Student: The target is a DUF2642 domain-containing protein from Bacillaceae.
Target sequence: MGRHVEKKHNISCKGDCLCRILKKYIQSVVTIRTKSGDILMGELQRVTKDCCVNIIEQEMVTPFVSDRLTVIRCEDIESFSVELSV
Starting nanobody, the first template: QVQLQESGGGLVQPGGSLRLSCAASGSVSNINYAGWYRQAPGKQREPVAISFSGGITQYAEPVKGRFTISRDNAQNKVYLQMNSLKPEDTAVYYCWLREGGKRDGSWGQGTQVTVSS
Every ranking and contact discussed here is a computed estimate from modelled complexes; none has been measured.

Student: Counting residues straight along each chain, the first variant carries asparagine 32 to isoleucine in CDR1, phenylalanine 52 to serine in CDR2 and glycine 101 to aspartate in CDR3. How does it fare?

Tutor: It ranks lower than the template, which stays as it was. Neither the template nor the variant settles into a pose that the prediction trusts, so there are no reliable contacts to compare. The mutations remove an aromatic ring at 52, swap a polar side chain for a greasy one at 32 and add a negative charge at 101, but the result can't be assigned to any one of them.

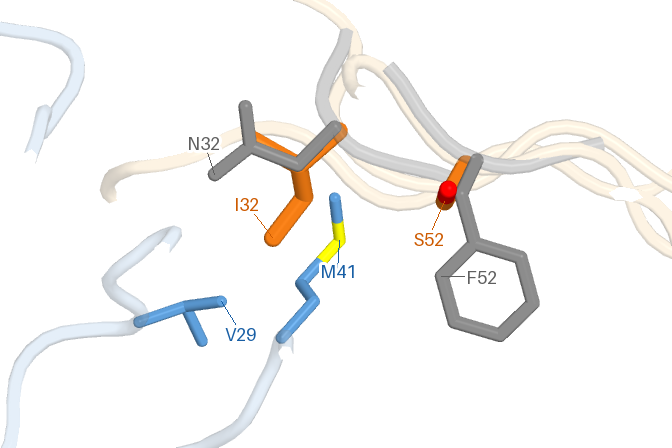
Asparagine 32 to isoleucine and phenylalanine 52 to serine, with old side chains gray, new ones orange and the target's Val29 and Met41 blue. The close-ups each come from a single predicted structure, whose polar contacts are dashed; the text counts only contacts that most of the models share.

Student: From the same template, what about tyrosine 59 to tryptophan in CDR2, with glycine 100 to aspartate and glycine 101 to asparagine in CDR3?

Tutor: Predicted affinity is lower again, and the template is kept. This variant also lacks a trustworthy pose, so the contacts can't explain the drop. What can be said is chemical: tryptophan is bulkier than tyrosine, and two glycines, the smallest and most flexible residues, have gained polar side chains, one of them charged.

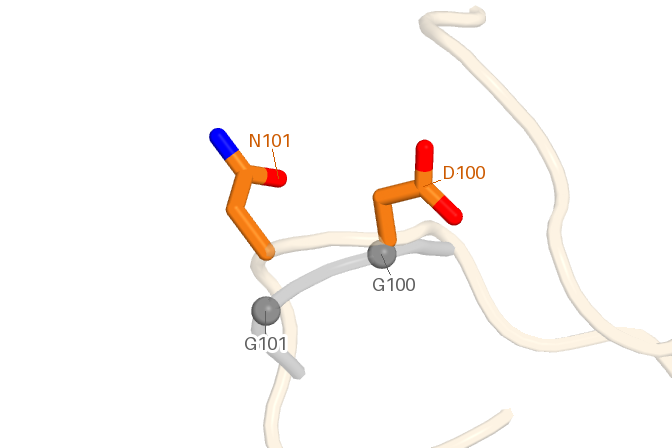
Glycine 100 to aspartate and glycine 101 to asparagine, with no target residue close enough to be drawn.

Student: Next, still on the starting template: tyrosine 33 to phenylalanine in CDR1, phenylalanine 52 to tyrosine in CDR2 and glycine 105 to lysine in CDR3.

Tutor: This variant ranks higher and becomes the new template. It also has a pose clear enough to read. Phe33 lies against the target's Val29, Glu43 and Gln58. Tyr52 packs against Val29 and Met41, and its side chain hydrogen-bonds to the backbone of the target's Gln58. Lys105 reaches the backbone of Val65. An aromatic ring without a hydroxyl probably suits the packing at 33, while Tyr52 can both pack and hydrogen-bond. The three mutations arrive together, so their shares are unknown.

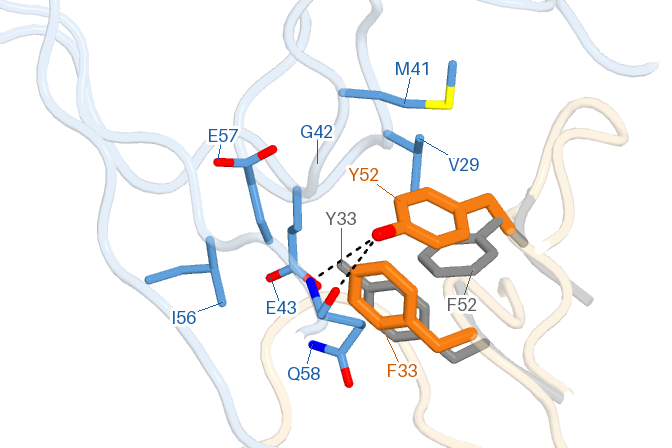
Tyrosine 33 to phenylalanine and phenylalanine 52 to tyrosine, near the target's Val29, Met41, Glu43 and Gln58.

Student: On that new template, what does glutamine 58 to arginine in CDR2 do by itself?

Tutor: It ranks about level, so the template doesn't change. The binder's Gln58 hydrogen-bonds through its side chain to the backbone of the target's own Gln58. Arg58 keeps that bond and adds packing on Met60, while Lys105 gains a salt bridge with Asp67. Those extra contacts bring no predicted gain, and the contacts don't say why.

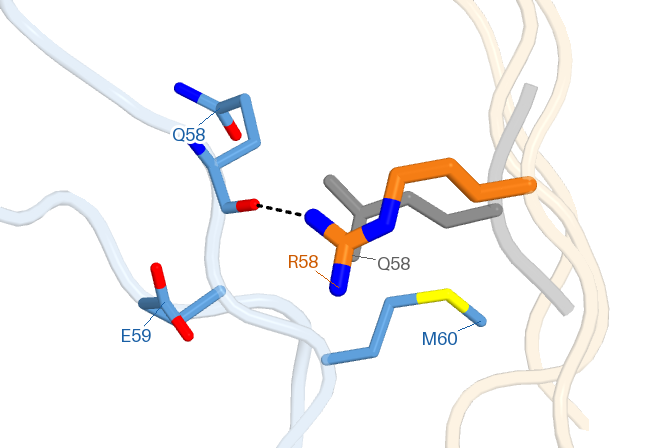
Glutamine 58 to arginine, near the target's Gln58, Glu59 and Met60.

Student: And serine 53 to leucine and glycine 54 to lysine in CDR2, with glycine 100 to valine in CDR3?

Tutor: Predicted affinity is far lower, and the template stands. Before, Ser53 packs on the target's Val29, Gly54 only grazes Glu83, and Gly100 lightly meets Gln27 and Glu43. In the variant the confident pose is gone. All three replacements are larger, so crowding is a plausible cause, though nothing here shows which residue is responsible.

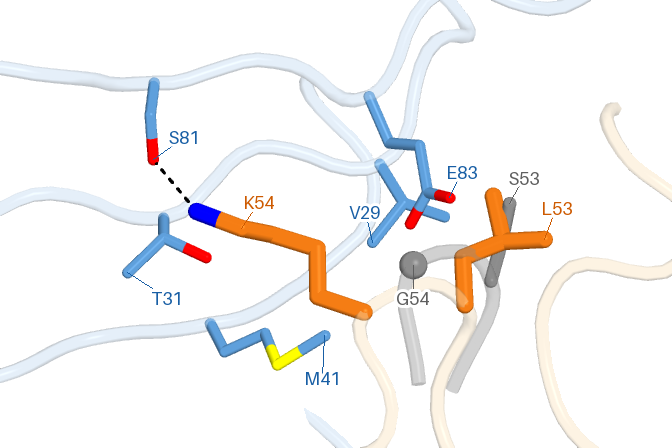
Serine 53 to leucine and glycine 54 to lysine, near the target's Val29, Met41 and Glu83.

Student: Then isoleucine 50 to leucine in CDR2, with glutamate 99 to aspartate and glycine 100 to lysine in CDR3?

Tutor: It ranks about the same, and the template is retained. Ile50 packs on the target's Met60 and Val65; Leu50 keeps Val65 but trades Met60 for Gln58. Residue 99 touches Glu43 only lightly either way, and Lys100 now rests on Gln27. Leucine and isoleucine are similar in size and equally nonpolar, which probably explains why the swap at 50 is tolerated in this combination.

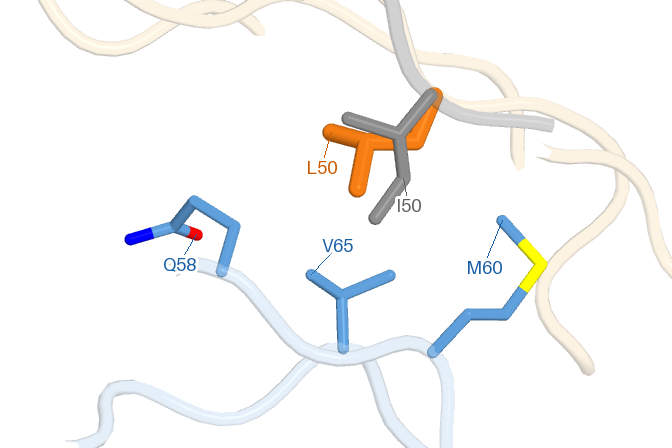
Isoleucine 50 to leucine, near the target's Gln58, Met60 and Val65.

Student: Glycine 54 to asparagine, alone in CDR2?

Tutor: This one ranks higher and is the new template. Gly54 merely brushes the target's Glu83. Asn54 makes light contact with Val29, Thr31, Met41 and Glu83, although Ser53 gives up its packing on Val29. The likely benefit is a modest polar side chain where there was none. As the only mutation, it earns the credit for the predicted gain.

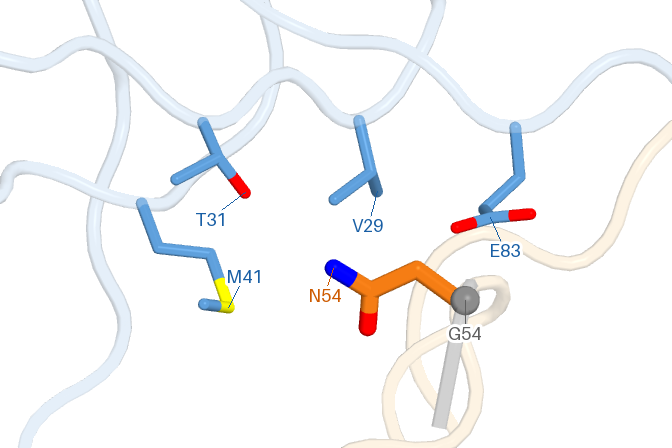
Glycine 54 to asparagine, near the target's Val29, Thr31, Met41 and Glu83.

Student: With Asn54 in the template, consider asparagine 32 to leucine and phenylalanine 33 to threonine in CDR1, plus glutamine 58 to asparagine in CDR2.

Tutor: The variant ranks far lower, and the template is unchanged. Asn32 hydrogen-bonds to Gln27's backbone and to Glu43, and packs on Val29. Leu32 still packs on that area but loses both hydrogen bonds. Phe33 covers the target's Val29, Gly42, Glu43 and Gln58; Thr33 keeps only a hydrogen bond to Glu43. New contacts appear from Asn30, Trp96 and Arg98, yet they don't make up the difference. A likely factor is that threonine is too small to replace the phenylalanine ring, but the three mutations aren't separated.

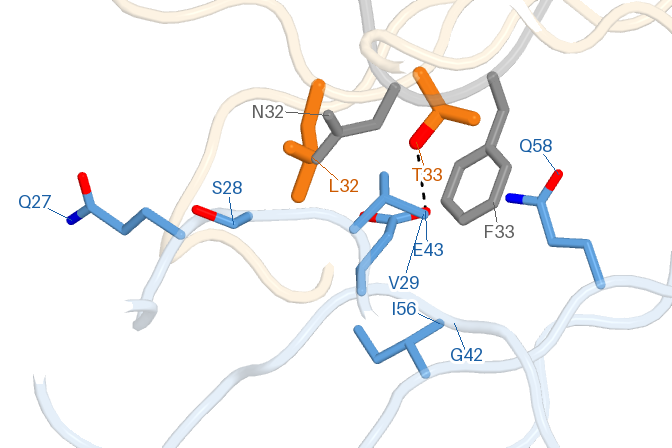
Asparagine 32 to leucine and phenylalanine 33 to threonine, near the target's Gln27, Val29, Glu43 and Gln58.

Student: What if phenylalanine 33 becomes methionine, tyrosine 52 becomes phenylalanine and arginine 98, in CDR3, becomes lysine?

Tutor: Predicted affinity is lower, so the template holds. Met33 packs only on the target's Gln58, a much smaller footprint than Phe33 had. Phe52 keeps Met41 and adds Gln58. Lys98 forms a salt bridge with Glu43, where Arg98 had paired with Asp67. Framework Tyr37 also loses its packing and hydrogen bond at Val65. Methionine is nonpolar but has no aromatic ring, which may be why it covers less; the combined drop can't be pinned on it alone.

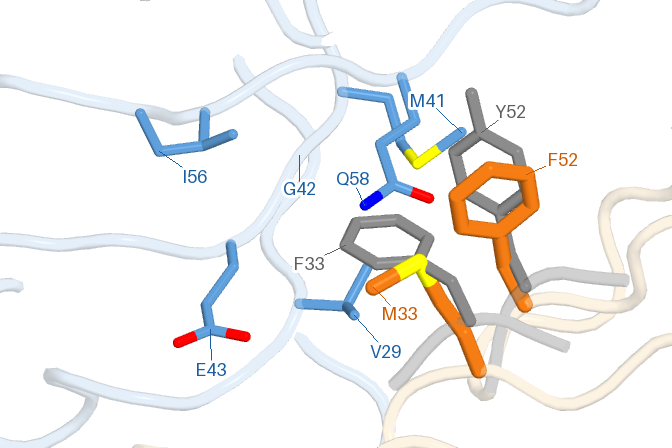
Phenylalanine 33 to methionine and tyrosine 52 to phenylalanine, near the target's Val29, Met41, Glu43 and Gln58.

Student: Now asparagine 54 to aspartate, glycine 100 to aspartate and glycine 101 to phenylalanine.

Tutor: It ranks far lower, and the template remains. The confident pose disappears, taking with it Asn54's light contacts and the hydrogen bond from Gly101's backbone to the target's Glu43. Two new negative charges near target glutamates could repel, but the bulky Phe101 is there too, so the cause stays open.

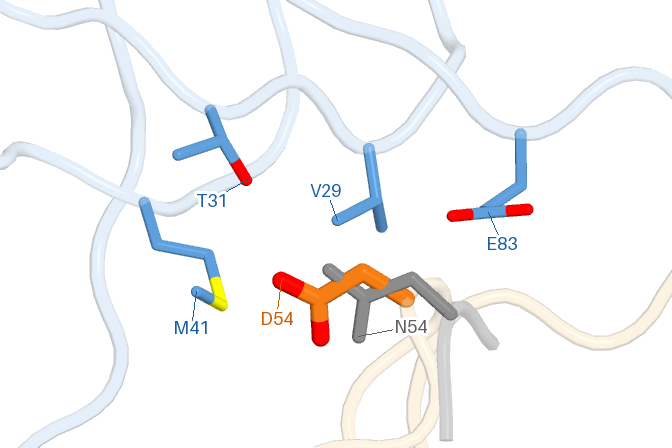
Asparagine 54 to aspartate, near the target's Val29, Thr31, Met41 and Glu83.

Student: Asparagine 32 to aspartate, tyrosine 52 to arginine and arginine 98 to serine?

Tutor: Predicted affinity falls a long way, and the template is kept. It had Asn32 bonded to Gln27's backbone and Glu43, Tyr52 on Met41, and Arg98 in a salt bridge with Asp67. None of these survives in a confident pose. Neutral serine cannot form that salt bridge, which probably contributes, though the other two mutations may matter as much.

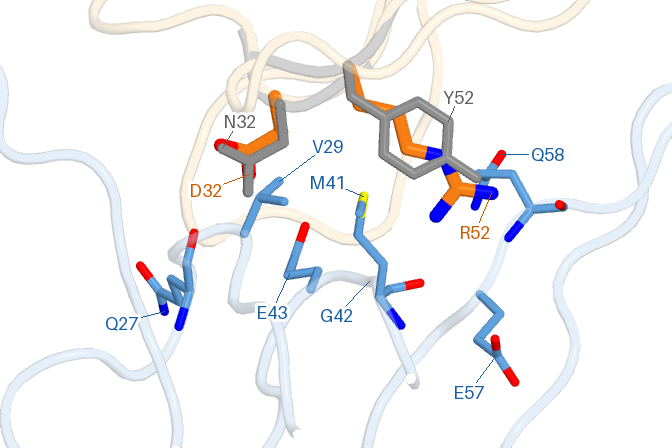
Asparagine 32 to aspartate and tyrosine 52 to arginine, near the target's Gln27, Met41, Glu43 and Gln58.

Student: How about isoleucine 56 to arginine in CDR2, with glutamate 99 to aspartate and glycine 100 to proline in CDR3?

Tutor: This variant ranks roughly level, so the template carries on. Arg56 packs on the target's Met41 just as Ile56 does, and Pro100 now packs on Gln27. Elsewhere, Asn54 gains a hydrogen bond to Thr31, Tyr52 packs on Gln58, and the binder's Gln58 bonds to the backbone of the target's Gln58. Against that, Phe33 loses Val29 and Gly42. The gains and losses may roughly cancel.

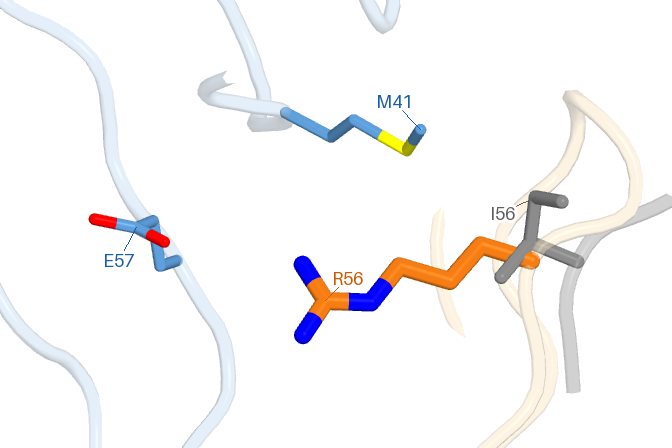
Isoleucine 56 to arginine, near the target's Met41 and Glu57.

Student: Asparagine 32 to histidine, phenylalanine 33 to histidine and glutamate 99 to asparagine?

Tutor: It ranks far lower, and the template stays. The pose is no longer confident, so the contacts of Asn32 and the broad packing of Phe33 are lost. Histidine is more polar than phenylalanine and probably suits the packing at 33 poorly, but the adjacent change at 32 is not ruled out.

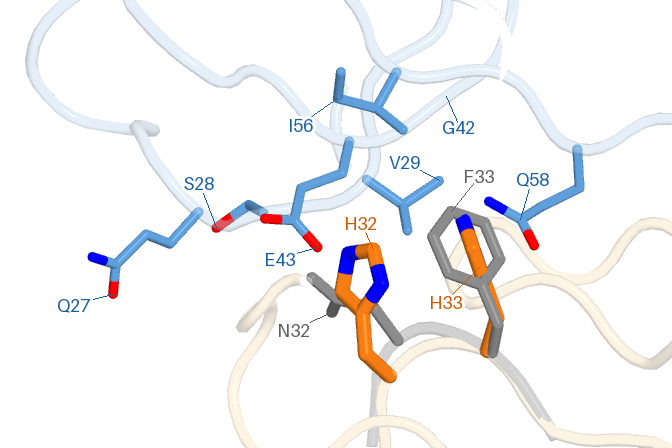
Asparagine 32 to histidine and phenylalanine 33 to histidine, near the target's Gln27, Val29, Glu43 and Gln58.

Student: Tyrosine 59 to phenylalanine, arginine 98 to histidine and glycine 100 to tyrosine?

Tutor: Predicted affinity is much lower, and the template doesn't move. Tyr59 only grazes the target's Met60, whereas Arg98 has its salt bridge with Asp67. No confident pose remains. Histidine is mostly uncharged at neutral pH, so a weaker pairing with Asp67 is one plausible reason; the large Tyr100 is another suspect.

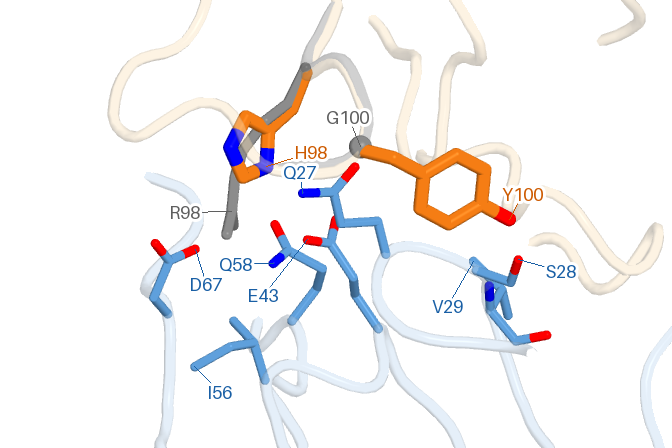
Arginine 98 to histidine and glycine 100 to tyrosine, near the target's Gln27, Glu43 and Asp67.

Student: Asparagine 32 to threonine, tyrosine 52 to histidine and, again, glycine 100 to tyrosine?

Tutor: This ranks far below the template, which is retained. Once more the confident pose vanishes, along with Asn32's hydrogen bonds and Tyr52's packing on Met41. Tyr100 is common to this variant and the previous one, and replacing a glycine with so large a side chain may cause crowding. It has never been tried alone, so that is only a suspicion.

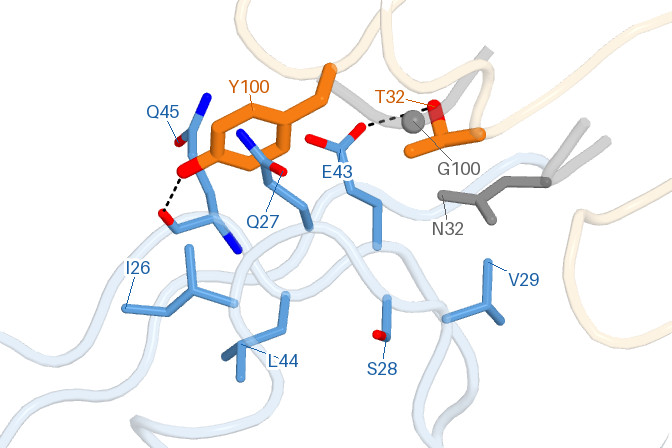
Asparagine 32 to threonine and glycine 100 to tyrosine, near the target's Gln27, Val29 and Glu43.

Student: And isoleucine 56 to valine, glutamate 99 to glycine and lysine 102 to glutamate?

Tutor: It ranks higher and replaces the template. Val56 packs on the target's Met41 as Ile56 did, Gly99 touches Glu43 as lightly as Glu99, and residue 102 has no steady target contact before or after. The listed contacts therefore don't explain the gain, and no single mutation can claim it.

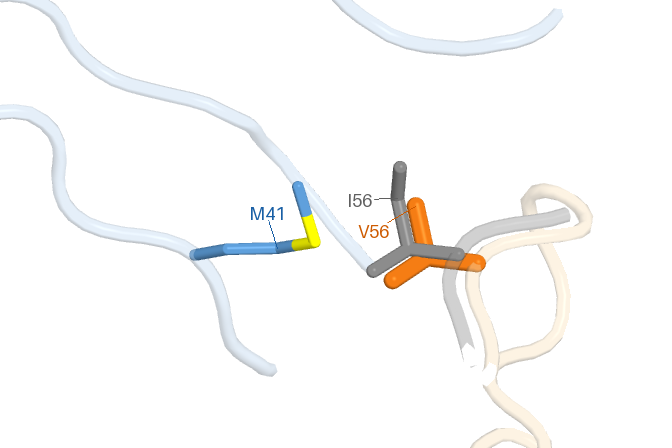
Isoleucine 56 to valine, near the target's Met41.

Student: So which design finishes on top?

Tutor: That last variant, which ranks far higher than the starting nanobody, with a moderately confident predicted interface.
Final sequence: QVQLQESGGGLVQPGGSLRLSCAASGSVSNINFAGWYRQAPGKQREPVAISYSNGVTQYAEPVKGRFTISRDNAQNKVYLQMNSLKPEDTAVYYCWLRGGGERDKSWGQGTQVTVSS

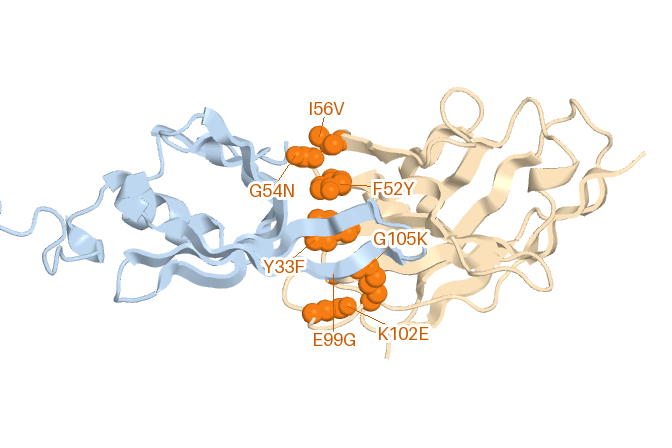
The whole final complex, with the target pale blue, the binder pale orange and the side chains that differ from the start as orange spheres.

Student: What does this target want from a binder?

Tutor: The predictions favor an aromatic, nonpolar side chain at 33, where Phe33 covers Val29, Gly42, Glu43 and Gln58; threonine, methionine and histidine all appear in lower-ranked variants. They favor asparagine at 32, bonding to Gln27's backbone and Glu43, and tyrosine at 52, packing on Met41. At 54, a small polar asparagine beats glycine, the clearest single lesson.

Positive charge suits the side near Glu43 and Asp67: Arg98 pairs with both in the final model, and Lys105 with Asp67. Nonpolar residues suit 50, against Met60 and Val65, and framework Tyr37 and Pro47 add packing around Val65 and Phe64. Positions 56 and 58 look more forgiving, since arginine is tolerated at each.

What to avoid is less certain, because most losing mutations came in groups. The predictions advise against giving up Arg98's charge or Phe33's ring, and urge caution with bulk at 100 and any side chain at 101, where glycine's backbone bonds to Glu43. Even so, lysine and proline at 100 ranked about level within their combinations, so size alone doesn't settle that position.